# Reading the interface between a nanobody and a cupin protein

The starting design is a nanobody set against a cupin domain-containing protein from Acidobacteriota. All structures and binding effects here are model predictions, and experiments might show something different.

Target: MKFTLEEFLAKLPSPADEKWKGGVWDVEALRKKNVSLVFFAPRGTDYQTFHDEDEFYFIIRGWGELTIDDKTFSCETGDAFFVPAKVSHHFENFTDDFATWAIFF

Starting nanobody: QVQLQESGGGLVQAGGSLRLSCAASERTSNLGSMGWFRQGPGKEREFAAAISHLGTVTYYADSVKGRFTISRDNDKNTVYLQMNSLKPDDTAVYYCAAIRSKMVNDAVDESYYDYWGQGTQVTVSS

This is the structural model for those sequences.
């Protein structure tokens, strides 16, 4: 299977509503056993707190910042991040074209 | 717009079992955590159980731990709540709920849940 940036950007956002005025900007591409590949292209504010699964993020477009716990890292296309389960994190100060693959496991 | 429909409620004797089902109108793999909340007579709605979008992490209120088991079948777009050793205090309307985002997600916090079913009545007689 092949998953492309253009294909997954075209799927987003899921429709806006009162809570999600800009829509929802994440969509699952594949699930196998205990692993999920999610396309995540945040727009505006990333309101994440933490997840109960371990995560990799792979930056595939644009630039920004990722705060993991109390540390902030610059994010550039080609970078990878590991975020352990239950560790607070969010993206901020990202470009309008920002996009990632997230792997939950 | 995801529609959630509960089934499996009813009247059961104390010590008995029931299995609730929640069918989603879309693939459940497109949703974040899913869960069950309940509202007993004269009480506020409270968290009962939840399951992560991967299905690998489950959450239970202390009042139901060891008796209730939540599971998720994404092939059937369904979440289940197996309720064993039922007590009269378990009498409530049980609501299925789902979070839209896989990223902005807190499975035990009712305020994160976007979609809600109509509820199914569970009545446990002594």

Residues are numbered sequentially along each chain, without an antibody numbering scheme.

Two binder loops make the main contacts. In CDR2, Leu54 nestles among the target's Val35, Phe104 and Phe105. In CDR3, Met103 lies against the target's Phe40, Tyr57 and Phe104, while binder Arg100, Lys102 and Asp114 form salt bridges with target Asp17, Asp26 and Lys19, respectively. Each mutant is compared with the working design, the best so far.

## The CDR3 tip and CDR2

What does K102R do in CDR3?

Result: Predicted binding is reduced. Arginine keeps the salt bridge to target Asp26 but loses the backbone hydrogen bond to it. Its charge also sits near target Arg31, which may cause repulsion.

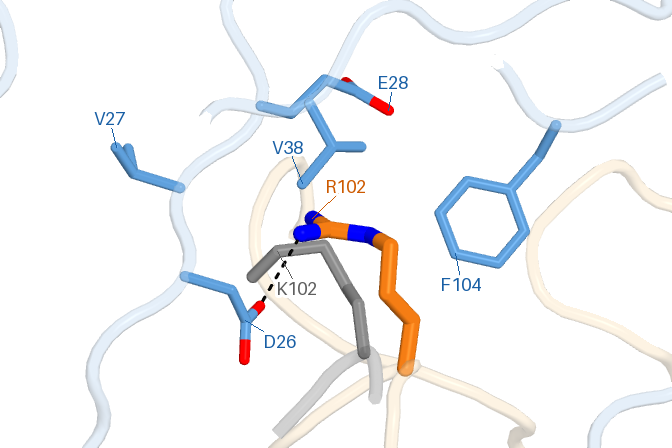
K102R near target Asp26 and Val38, with the old side chain gray, the new one orange and target residues blue. Throughout, dashed lines are the polar contacts of just the one model drawn; the text follows the consensus of the predictions, so the two can differ.

How does H53W/K102R/M103F/V104A fare?

Result: It is predicted to weaken binding. Binder Phe103 adds contact with target Val38, but Arg102 again approaches target Arg31, and the small Ala104 no longer reaches target Tyr47 or Gln48. No single change can be blamed.

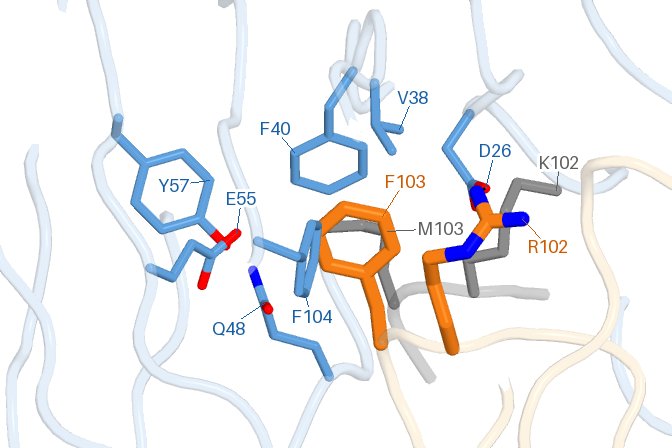
M103F and K102R near target Asp26, Phe40 and Tyr57.

What happens with L54F in CDR2?

Result: Predicted affinity decreases sharply. The mutant cannot be placed reliably on the target. Leucine's niche beside target Phe104 and Phe105 may not take a rigid ring with the surrounding binder residues as they are.

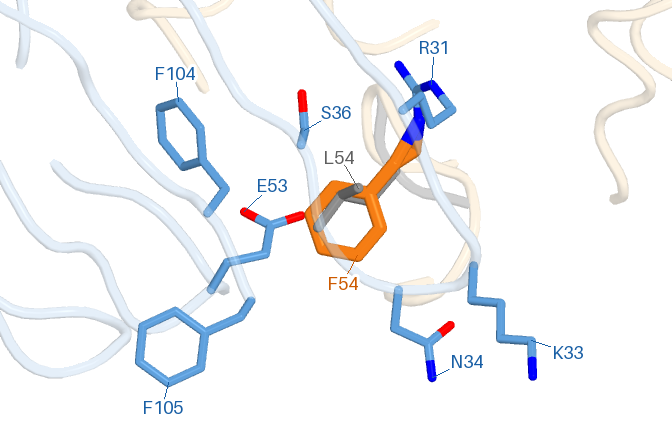
L54F near target Asn34, Phe104 and Phe105.

What about K102L/Y113S/D114L?

Result: This mutant is predicted to destabilize the complex greatly, and its position on the target is uncertain. It removes the charges that pair with target Asp26 and Lys19, though their separate costs are unknown.

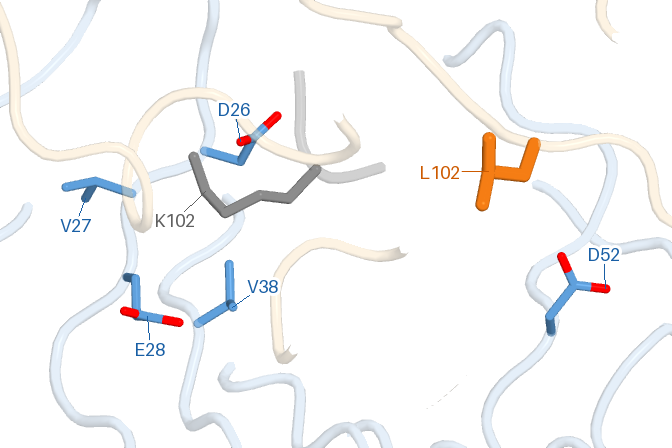
K102L, laid onto the earlier design's pose, near target Asp26, Glu28 and Val38.

What follows from S101Y/N105H/D114W?

Result: Predicted binding is greatly reduced. Binder His105 gains a hydrogen bond to target Asp52, but Tyr101 loses serine's bond to target Asp26, and Trp114 gives up target Lys19 and Trp20. The bulkier side chains may unsettle the loop, since binder Lys102 also loses its salt bridge.

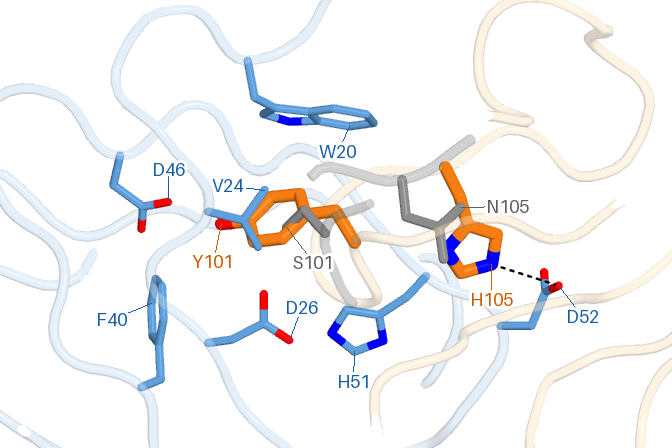
S101Y and N105H near target Trp20, Asp26 and Asp52.

How does H53R/L54F/V104A compare?

Result: Predicted binding is essentially unchanged, so the working design stays. Binder Arg53 forms a salt bridge with target Glu53, and Phe54 now occupies leucine's niche. The ring that fared poorly alone seems tolerable alongside these other changes.

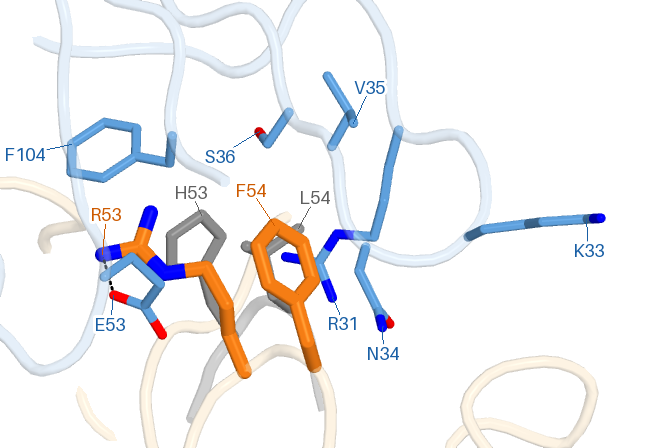
L54F and H53R near target Arg31, Glu53 and Phe104.

## The CDR3 flank and the Lys19 loop

What does D114E do?

Result: Predicted affinity decreases. Glutamate keeps the hydrogen bond to target Trp20, but loses the salt bridge to Lys19 and comes near the target's negative Asp17. One extra carbon apparently misplaces the charge.

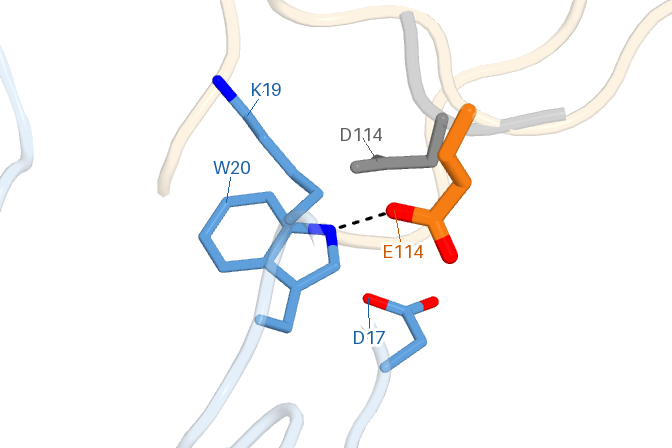
D114E near target Asp17, Lys19 and Trp20.

What does S111R do?

Result: Predicted binding is improved, and this becomes the working design. Where serine only grazes target Lys19, Arg111 hydrogen-bonds to it through the backbone. That bond needs no arginine side chain, so the contacts explain the gain only partly.

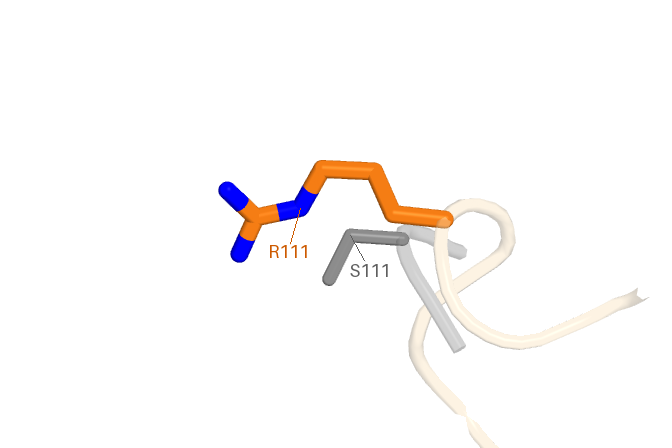
S111R, with no target residue close enough to be drawn.

How does V57A/Y59F/D106K/R111E fare?

Result: It is predicted to weaken binding. Binder Phe59 lacks the hydroxyl that bonded to target Asp52, and Lys106 loses contact with target Phe50. Glu111 keeps the backbone bond to target Lys19. Any of the changes could contribute.

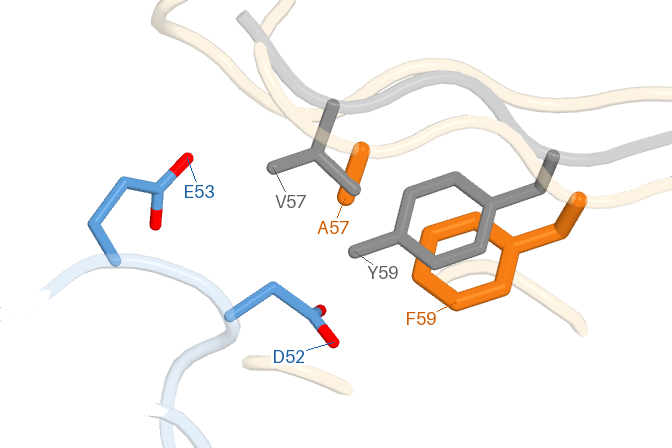
V57A and Y59F near target Asp52 and Glu53.

## The aromatic pocket and its rim

What happens with K102L/M103F/D106Y?

Result: Predicted affinity increases, and all three changes carry forward. Binder Phe103 keeps methionine's contacts with target Phe40, Tyr57 and Phe104 and adds Val38 and Ala102, a greasy setting that should suit a ring. Tyr106 rests against target Thr49 and Phe50.

Binder Leu102 gives up the salt bridge to target Asp26 but keeps the backbone bond, and binder Asn30 now bonds to that aspartate. K102L and M103F each appeared in a weaker mutant earlier, so the credit belongs to the combination.

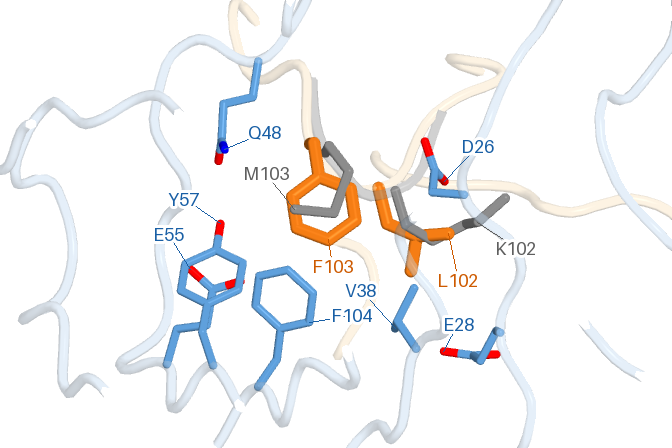
M103F and K102L near target Asp26, Val38, Tyr57 and Phe104.

What about L54E/T56N/R100W/S101N?

Result: Predicted binding is greatly reduced, with no dependable binding arrangement found. Plausible causes include a negative charge placed beside the target's Glu53 and phenylalanines, and the loss of binder Arg100's pairing with target Asp17.

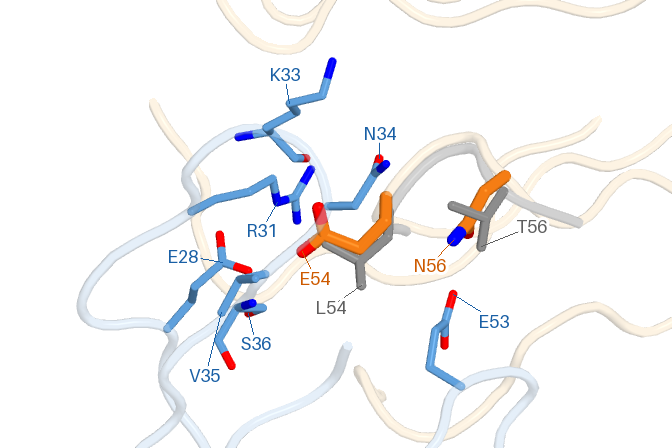
L54E and T56N, laid onto the earlier design's pose, near target Asn34, Val35 and Glu53.

How does R100I/F103Y/Y113F compare?

Result: It is predicted to destabilize the complex. Binder Tyr103 gains a hydrogen bond to target Glu55, but Ile100 loses arginine's bonds to target Pro15 and Asp17. The backbone bonds from binder positions 111 and 113 to target Lys19 also disappear. The new bond apparently cannot offset these losses.

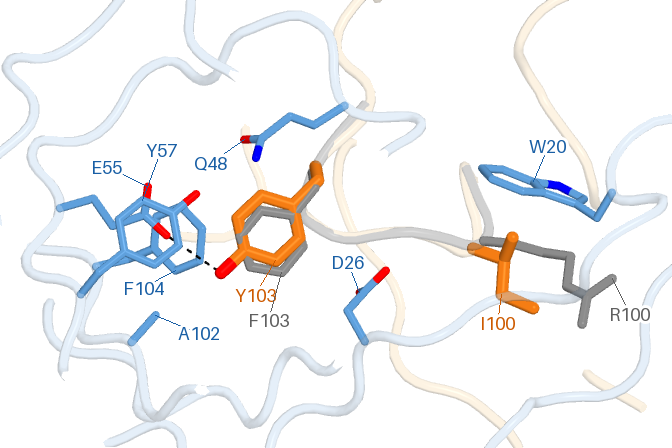
F103Y and R100I near target Trp20, Glu55 and Tyr57.

What does R100M do?

Result: Predicted affinity decreases steeply. Methionine still touches target Val24, but forms neither the salt bridge to Asp17 nor the hydrogen bond to the Pro15 backbone. This lone change suggests that arginine's charged head matters, beyond its long chain.

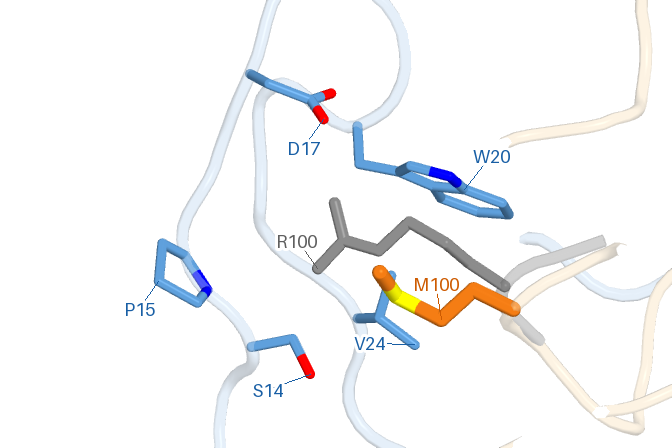
R100M near target Pro15, Asp17 and Val24.

## Across the binding loops

What follows from S33P/H53L/V57T/Y112A?

Result: The mutant is predicted to strengthen binding and becomes the working design. Binder Leu53 keeps histidine's backbone bond to target Arg31 and its contact with Phe104, while Thr57 stays against target Asp52. Binder Leu54 and Thr56 gain contacts with target Glu53, though Tyr59 lets go of Asp52. Pro33 and Ala112 have little or no target contact. CDR2 may sit better, but no one change explains it.

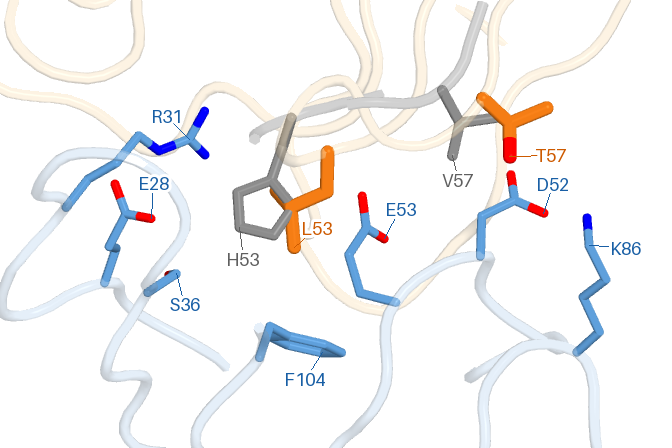
H53L and V57T near target Arg31, Asp52, Glu53 and Phe104.

How does L31F/V104A/D114F fare?

Result: Predicted binding is greatly reduced. Binder Phe31 keeps its backbone bond to target Arg31, but Ala104 and Phe114 both lose target Trp20, and the salt bridge to Lys19 goes. Binder backbone bonds to target Thr49 vanish too, suggesting that CDR3 shifts.

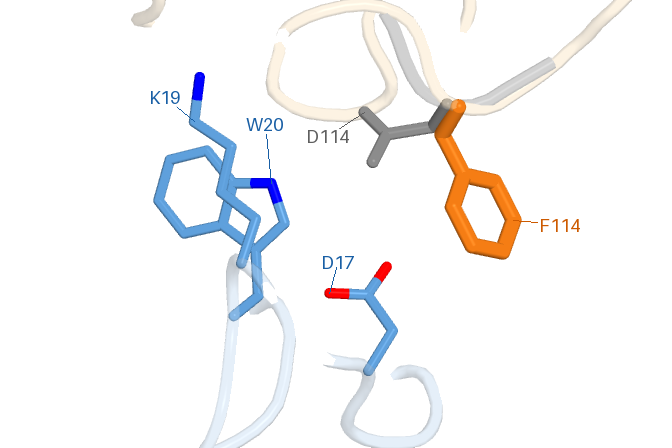
D114F near target Asp17, Lys19 and Trp20.

What happens with R100K/L102V/Y106H?

Result: It is predicted to weaken binding substantially. Binder Lys100 keeps the salt bridge to target Asp17 but loses the bond to the Pro15 backbone, and Val102 no longer reaches target Glu28. His106, like the tyrosine before it, makes little contact. Charge alone may not suffice at position 100, though this mutant does not isolate it.

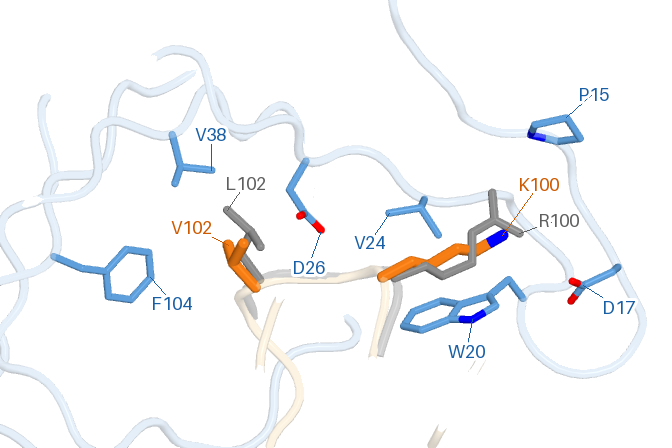
R100K and L102V near target Pro15, Asp17 and Asp26.

## The whole interface

The best design carries S33P/H53L/V57T/K102L/M103F/D106Y/S111R/Y112A. Its predicted binding is greatly improved over the start, and its interface is modelled with confidence.

Final nanobody: QVQLQESGGGLVQAGGSLRLSCAASERTSNLGPMGWFRQGPGKEREFAAAISLLGTTTYYADSVKGRFTISRDNDKNTVYLQMNSLKPDDTAVYYCAAIRSLFVNYAVDERAYDYWGQGTQVTVSS

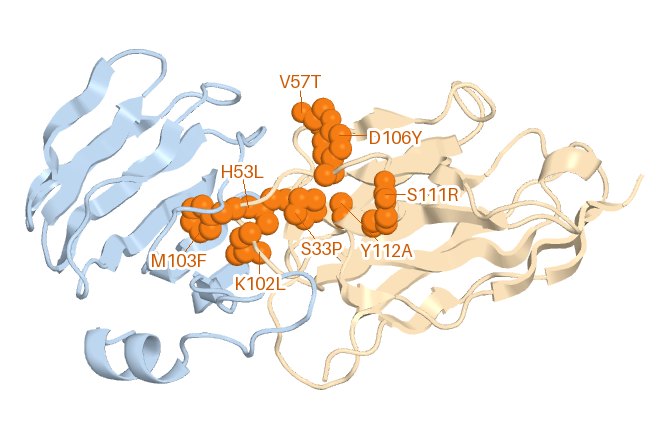
The final complex, with the target pale blue, the binder pale orange and side chains that differ from the start as orange spheres.

The predictions favor two hydrophobic anchors on the binder: leucine at 54, against target Val35, Phe104 and Phe105, and a large nonpolar side chain at 103, among target Phe40, Tyr57 and Phe104. Phenylalanine at 103 and leucines at 53 and 102 belong to the best design, though each is supported only in combination.

Around these anchors, the predictions favor precisely placed polar groups. Binder Arg100 reaches both target Asp17 and the Pro15 backbone, and binder Asp114 has the right length to hold target Lys19 and Trp20. Arginine is preferred over serine at binder position 111. The best design also has binder Ser101 and Asn30 bonding to target Asp26, and Ser52 and Thr56 to target Glu53.

On the binder, the predictions argue against replacing Arg100, lengthening Asp114 or making it hydrophobic, putting arginine at 102 near target Arg31, and introducing phenylalanine at 54 on its own.